Biochemist: The target is the Activator of Hsp90 ATPase homologue 1/2-like C-terminal domain-containing protein, from Bacteria.
Target sequence: MTERSVVHSTFVIERLYPAAPSKVFFALSNPDAKRHWFTDPGNPMPSRYELDFRVGGKEINAGGPKDGPIHVYTATYWDIVPDQRIVYSYDMLFGDIRISVSLATIELFAEDKSTRLVLTEQGAFLDGHDTSGTREHGTGVLLDLLGKFLRIET
Starting binder, the first reference: RKTVAEIFNLFMDGIDLYSPDDLRDDDKLREAVAELSGFADPDGSDEERRNFDEAVRLARGFVESRR

Structure prediction before any mutation:
Amino acid sequence: MTERSVVHSTFVIERLYPAAPSKVFFALSNPDAKRHWFTDPGNPMPSRYELDFRVGGKEINAGGPKDGPIHVYTATYWDIVPDQRIVYSYDMLFGDIRISVSLATIELFAEDKSTRLVLTEQGAFLDGHDTSGTREHGTGVLLDLLGKFLRIET
Amino acid sequence: RKTVAEIFNLFMDGIDLYSPDDLRDDDKLREAVAELSGFADPDGSDEERRNFDEAVRLARGFVESRR
């Protein structure tokens, strides 16, 4: 029996990428580009990835062990300003259990030939299945993979 | 062997050396990606060719997104 609870939190992650805002935005918005970096580092082969990048569009990223329960990330896009801002909401399932629901905002700021990315996420973490600290760490890892895609590693 | 990301990034680093109109032509875009990434030979390994072709697909996606 899982005791029912909700924990709400906000976290902010900032990264500086050696790429213009248009390149960073492309990596965030193009399905072919995004599938190169938007993966679970411990399990980099998603069983399903789909991105319809438009206001009202959906994104699905499902993956996990071959014979085990999968994580399913499902997002809806609410606001898009090219090269500058993306606002979306998403939930996360583990198996058939919803573990969290989040609102996320990505802002891009040009800094010479680089881009400062600021991700702000507000989440509701359900029934103790996950925590904001674990989510923040995992999101930071994904933003580091974005950096790798953009320039950091051959 | 260059990865897809590496080839794409080398293209992006030099994209301003080419006219936007030329990059909208599929053959010229492919030539630009090859020149900027150092992809010399279609006789390379199957892996090298697949990586190059995927990088060209990303490059085309970027160019088309900037219409």
The structures and outcomes discussed here are all computed by a structural model, so treat them as likely but unverified. Take a variant with A5L + D13E + F62Y + R66D. How does it compare with the reference?

Structural biologist: It is predicted to be strongly deleterious, and the model no longer places the binder clearly. In the reference, helix 1 sets Ala5 against the target's Phe149, while Asp13 has no steady contact. On helix 4, Phe62 lies against target Ser22 and Phe26, and Arg66 forms a salt bridge with target Asp83. Asp66 would probably repel Asp83, since both are negative, but the four edits can't be separated.

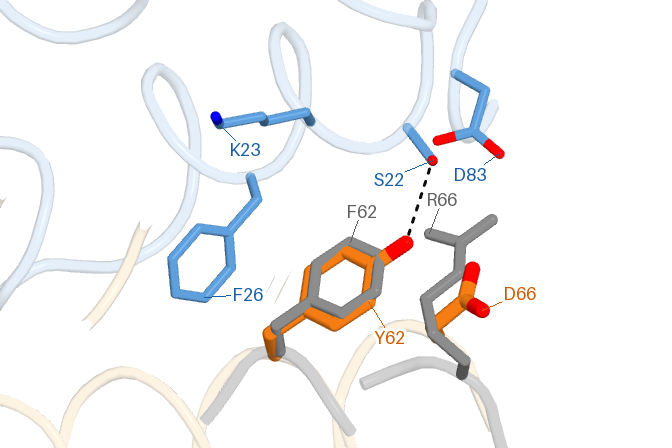
F62Y and R66D near target Ser22, Lys23, Phe26 and Asp83, with the old side chains gray, the new ones orange and the target's residues blue. In every panel, a dashed line is a polar contact in that particular model; the description keeps to bonds found in a majority of the models.

Biochemist: On the same reference, what about E6D + F8M + N9T + D13I, all on helix 1?

Structural biologist: This one is expected to hurt badly, again with no clear placement. Glu6 touches target Thr154, and Phe8 packs against target Phe26 and Phe149. Asn9 hydrogen-bonds to target Lys23 and to the backbone of Phe149. Thr lacks Asn's amide group, so it probably can't replace both bonds. Which edit does the most harm is unresolved.

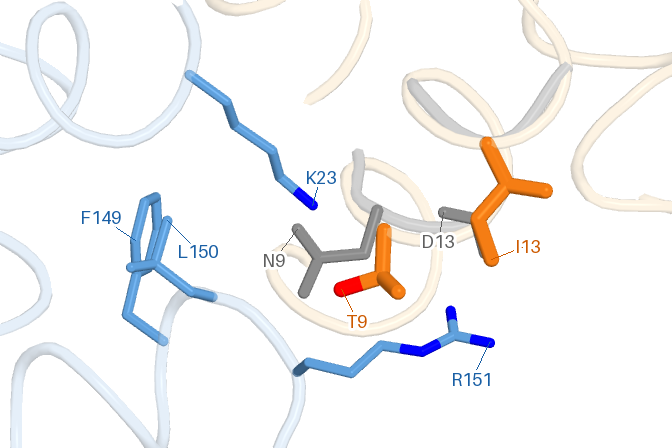
N9T and D13I, laid onto the earlier design's pose, near target Lys23, Phe149, Leu150 and Arg151.

Biochemist: Now only helix 4 changes: F62E + R66Q.

Structural biologist: A large loss is predicted, and the binder's position becomes uncertain. Phe62 gives up its packing on target Ser22 and Phe26, and Arg66 its salt bridge with Asp83. A likely problem is Glu62, which puts a charge where an aromatic ring had faced Phe26.

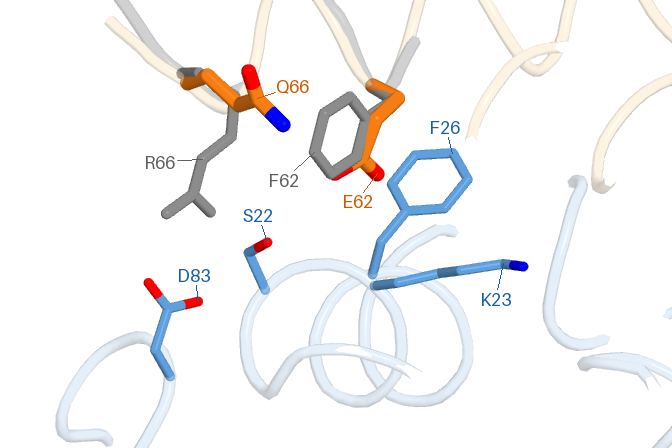
F62E and R66Q, laid onto the earlier design's pose, near target Ser22, Lys23, Phe26 and Asp83.

Biochemist: Next, E6Q + D13E + P20A + R57K, still on the starting design.

Structural biologist: That combination is predicted to be beneficial, so all four edits carry forward into a new reference. Glu13 now packs on target Ile152, which Asp13 didn't reach; its longer side chain may be the reason. Lys57, on helix 4, keeps the salt bridge that Arg57 made with target Asp32. Gln6 only grazes target Ile152, Glu153 and Thr154. Residue 20 touches nothing on the target before or after, so contacts can't tell us what P20A contributes.

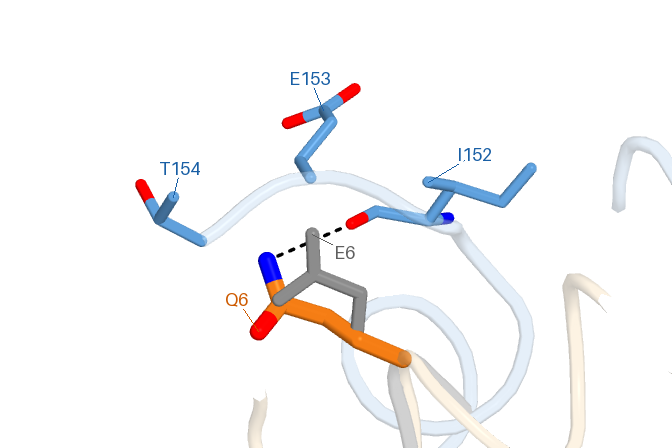
E6Q near target Ile152, Glu153 and Thr154.

Biochemist: With that new reference, consider F8L + E13L + E54D + F62W.

Structural biologist: It is predicted to be strongly deleterious, with no reliable placement. The reference has Phe8 and Phe62 on target Phe26, Glu13 on Ile152, and Glu54 hydrogen-bonded to target His36. Trp62 stays aromatic but is larger than Phe, and may not fit beside Ser22 and Phe26. The other three edits could be just as responsible.

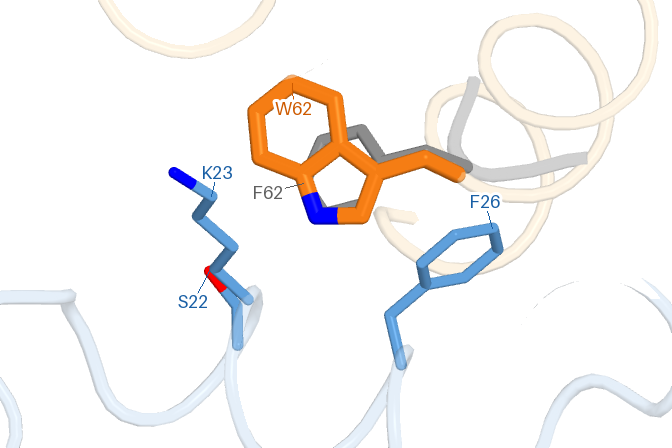
F62W, laid onto the earlier design's pose, near target Ser22, Lys23 and Phe26.

Biochemist: And F8W + N9S, neighbors on helix 1?

Structural biologist: The pair is expected to hurt a great deal, although the binder is still placed. Trp8 actually touches more of the target: Lys23, Phe26 and Phe149. Ser9 keeps the hydrogen bond to Lys23 but loses those to the backbone of Phe149 and Arg151, along with packing on Arg151 and Ile152. Ser is probably too short to do all of Asn's work.

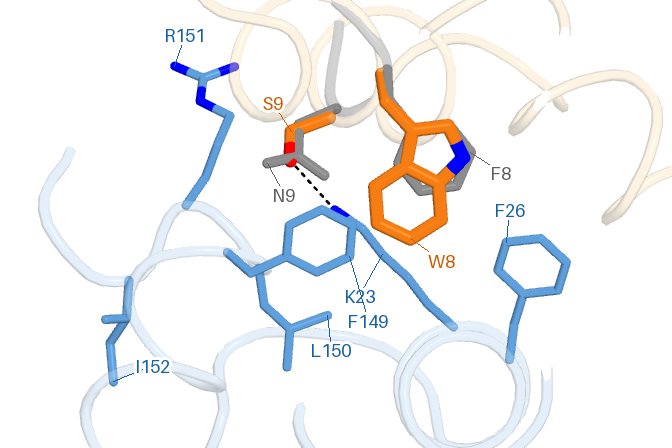
N9S and F8W near target Lys23, Phe26, Phe149, Leu150, Arg151 and Ile152.

Biochemist: What if the reference takes Q6S + E13T + F62I + R66Y?

Structural biologist: Strongly deleterious, by the prediction, and the modelled interface is no longer dependable. Glu13's packing on Ile152, Phe62's on Ser22 and Phe26, and Arg66's salt bridge with Asp83 are all put at risk. Ile62 is greasy but lacks the aromatic ring that faces target Phe26, which may matter. Gln6 had only light contacts to lose.

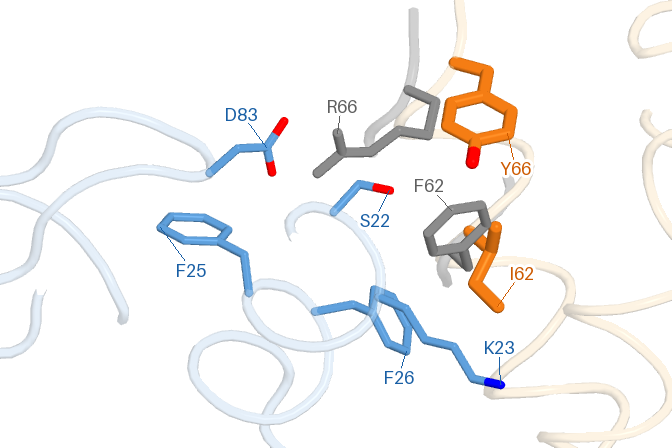
F62I and R66Y near target Ser22, Lys23, Phe25, Phe26 and Asp83.

Biochemist: A smaller set on helix 1, then: F8Q + E13L.

Structural biologist: Even these two are predicted to do serious harm, leaving the binder without a clear position. Phe8 packs on target Phe26 in the reference. Gln8 would offer that ring a polar side chain, probably a poor match. Leu13 replaces the Glu that rests on Ile152, and its share of the damage is unknown.

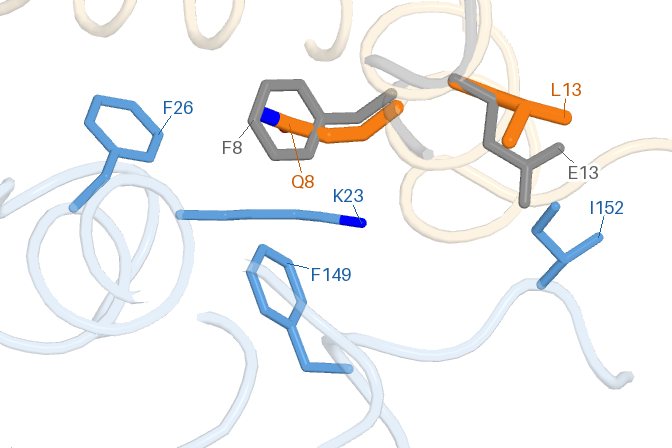
E13L and F8Q, laid onto the earlier design's pose, near target Lys23, Phe26, Phe149 and Ile152.

Biochemist: How does A5L + E54R + L58I + F62V compare?

Structural biologist: Far less favorably, according to the prediction, and its placement is unclear. Ala5 touches target Phe149, Glu54 hydrogen-bonds to His36, and Leu58 packs on Asp32, Ala33 and Phe149. Phe62 covers Ser22 and Phe26. Val62 is much smaller than Phe and probably covers less of that surface, but no single edit can be blamed.

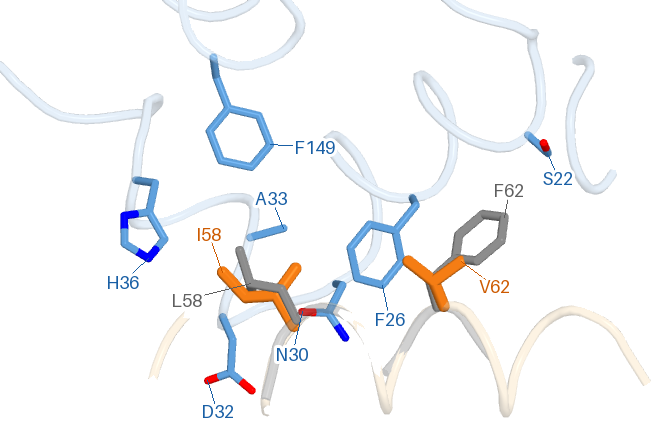
L58I and F62V, laid onto the earlier design's pose, near target Ser22, Phe26, Asn30, Asp32, Ala33, His36 and Phe149.

Biochemist: Try A5V + E13A + G44A + R66Q on that reference.

Structural biologist: The set is predicted to be strongly deleterious, yet the contacts are mixed. Val5 reaches target His36 as well as Phe149, and Phe8 gains Phe149. Against that, Glu54 loses its hydrogen bond to His36, Leu58 loses Phe149, and Gln66 trades the Asp83 salt bridge for a light touch on Ser22. Ala13 only brushes Ile152, probably because it is so short. Residue 44, in a loop, has no target contact either way.

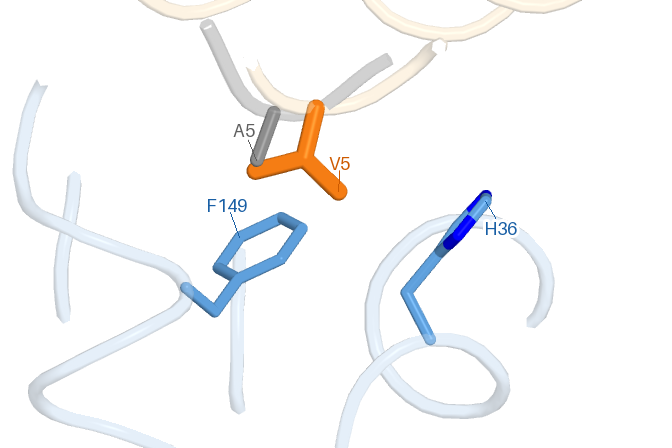
A5V near target His36 and Phe149.

Biochemist: Does M12E + R66N do any better?

Structural biologist: No, a large drop is expected. Met12 packs on target Lys23, and Glu12 adds a salt bridge to it, as opposite charges should. Asn66, though, loses the salt bridge with Asp83, and Phe62 shifts from Ser22 toward Lys23. The contacts don't show clearly why the total is so poor.

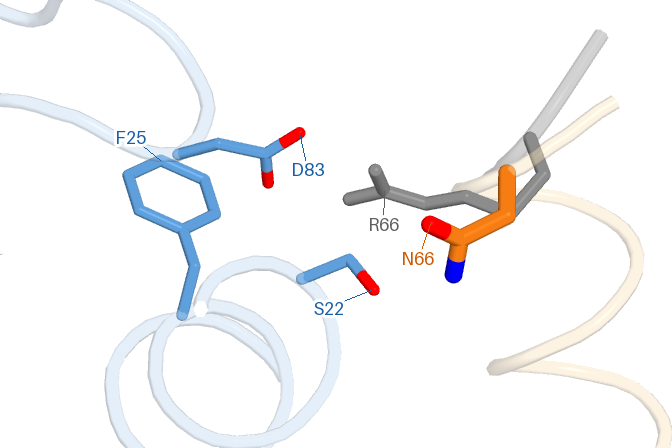
R66N near target Ser22, Phe25 and Asp83.

Biochemist: Then Q6V + K57N + F62M + S65W?

Structural biologist: This variant is expected to hurt severely, despite several new contacts. Met62 keeps Ser22 and Phe26 and adds Lys23. Trp65 packs on target Phe25, Pro82 and Asp83, with a hydrogen bond to Asp83. But Asn57 has only a hydrogen bond to Asp32 where Lys57 had a salt bridge, and the unedited Arg66 loses its own with Asp83. Bulky Trp65 may be displacing Arg66.

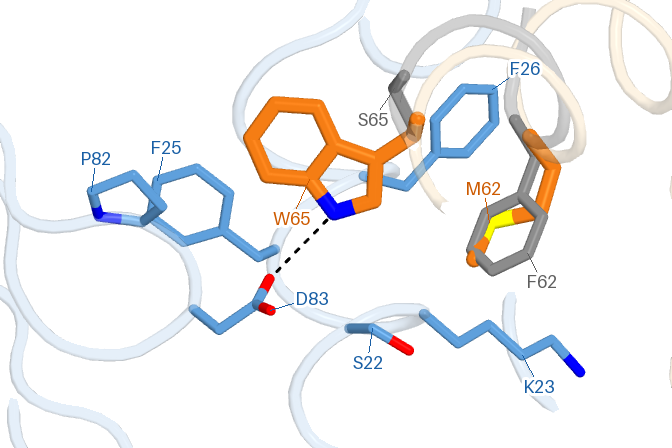
F62M and S65W near target Ser22, Lys23, Phe25, Phe26, Pro82 and Asp83.

Biochemist: Two lightly touching positions come next: L10F + S65R.

Structural biologist: Changing them is predicted to be strongly deleterious, with the binder's placement lost. Leu10, on helix 1, just brushes target Ile152, and Ser65, on helix 4, just brushes Phe26. Both replacements are larger, so crowding is a plausible cause, though it could come from either one.

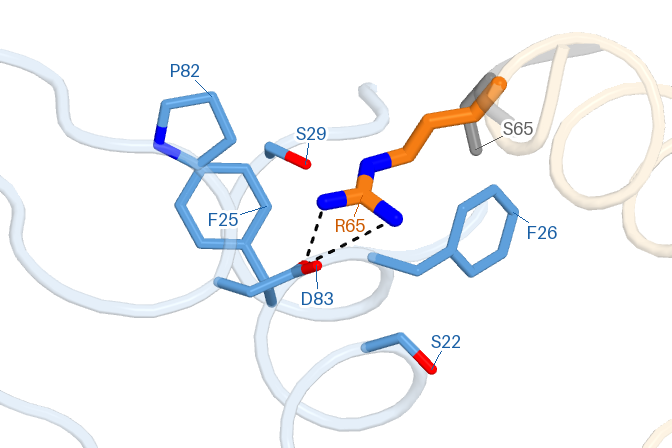
S65R near target Ser22, Phe25, Phe26, Ser29, Pro82 and Asp83.

Biochemist: What about Q6E + R66Q, which brings back the starting Glu6?

Structural biologist: The prediction is neutral, so neither edit is adopted. Glu6 keeps only a faint contact with Glu153, and Gln66 swaps the Asp83 salt bridge for a light touch on Ser22. Losing that salt bridge seems tolerable here, perhaps because uncharged Gln at least doesn't repel Asp83. The two edits could also be offsetting each other.

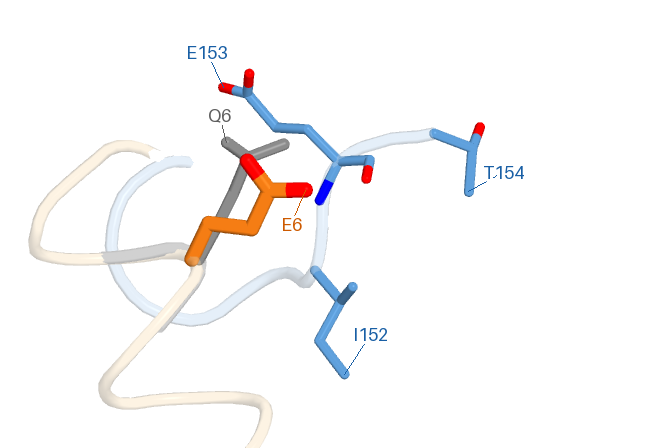
Q6E near target Ile152, Glu153 and Thr154.

Biochemist: Still on the same reference, N9D + R66H?

Structural biologist: It is predicted to be strongly deleterious. Asp9 forms a salt bridge with target Lys23 but loses the hydrogen bonds to the backbone of Phe149 and Arg151, probably because it lacks Asn's amide. Glu13 also loses its packing on Ile152. His66 still hydrogen-bonds to Asp83, so contact there isn't wholly lost.

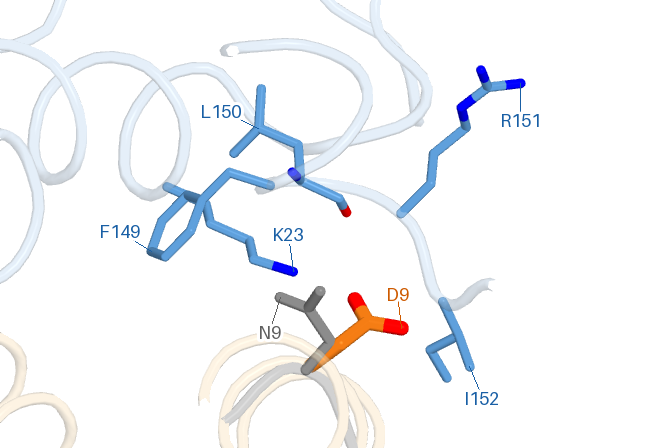
N9D near target Lys23, Phe149, Leu150, Arg151 and Ile152.

Biochemist: And V4Y + L58W, one on each of the two contacting helices?

Structural biologist: A severe loss is predicted, with no trustworthy placement. Val4 packs on target His36, and Leu58 on Asp32, Ala33 and Phe149. Tyr and Trp are both much bulkier and may force the helices away from the target. The model doesn't say which matters more.

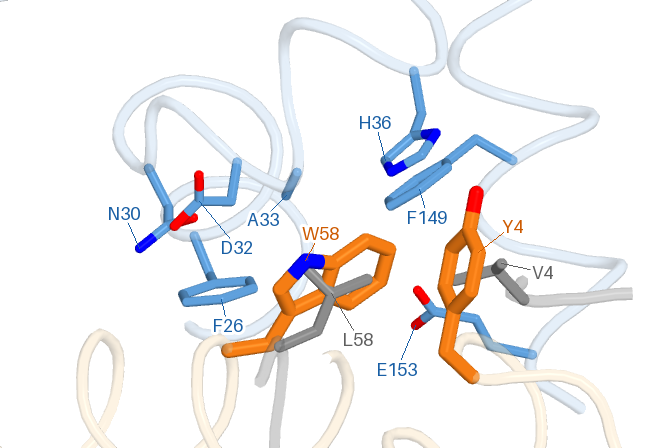
L58W and V4Y near target Phe26, Asn30, Asp32, Ala33, His36, Phe149 and Glu153.

Biochemist: Now A5V again, this time with D41A in a loop.

Structural biologist: Together they are predicted to be beneficial, and both join the reference. Val5 packs on His36 as well as Phe149, probably thanks to its larger greasy side chain. Phe8 gains Phe149, while Leu58 loses it. Residue 41 has no target contact before or after, so any effect of D41A is unexplained. Val5 also appeared in a variant predicted to be poor, so its companions there are the likelier culprits.

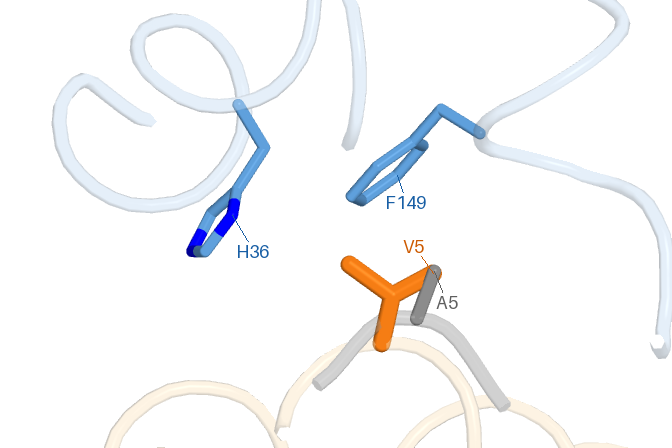
A5V near target His36 and Phe149.

Biochemist: On this updated reference, how does E13L + L58F fare?

Structural biologist: It is expected to hurt badly, and the binder's position is again unclear. Glu13 packs on Ile152, and Leu58 on Asp32 and Ala33. Phe58 is bulkier than Leu and may not fit there, but Leu13 could equally be at fault.

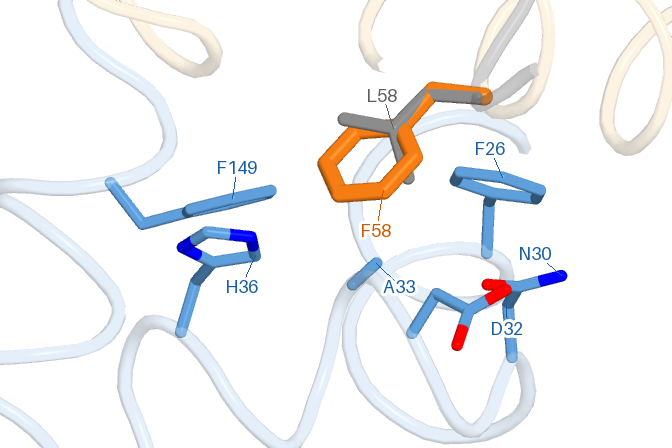
L58F near target Phe26, Asn30, Asp32, Ala33, His36 and Phe149.

Biochemist: So which design stands as the overall best, and what does this target want from a binder?

Structural biologist: The best is the reference carrying E6Q + D13E + P20A + R57K + A5V + D41A, predicted to improve on the start.
Final binder sequence: RKTVVQIFNLFMEGIDLYSADDLRDDDKLREAVAELSGFAAPDGSDEERRNFDEAVKLARGFVESRR

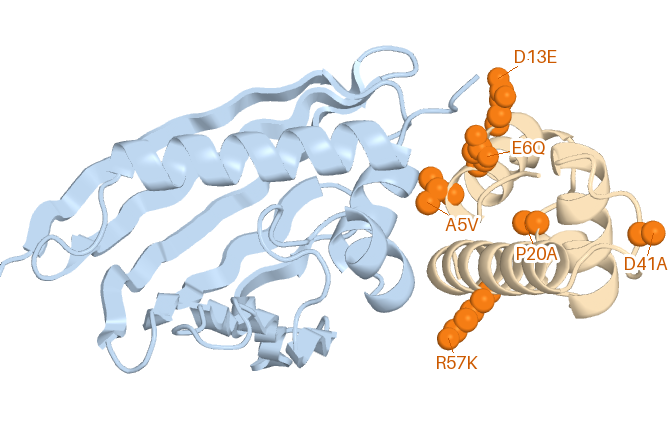
The whole final complex, with the target pale blue, the binder pale orange and the side chains that differ from the start shown as orange spheres.

Structural biologist: The predictions favor two helices with well-fitted side chains. On helix 1, keep Phe8 against target Phe26 and Phe149, and Asn9 for its hydrogen bonds to Lys23 and the backbone of Phe149 and Arg151. Val5 suits His36 and Phe149, while Glu13 suits Ile152. On helix 4, keep Phe62 on Ser22 and Phe26, Leu58 by Asp32 and Ala33, and a positive residue at 57 for Asp32.

Every replacement tried at Phe8, Asn9, Leu58 and Phe62 falls in a variant predicted to be much worse, but always alongside other edits, so these are strong hints rather than isolated effects. The same caution covers replacing Glu13 with Leu, Thr or Ala. Arg66 pairs with Asp83, yet Gln may be tolerated; a negative charge there looks risky. Avoid adding bulk at Val4, Leu10 or Ser65, and don't count contacts alone: several variants gain some and are still predicted to lose.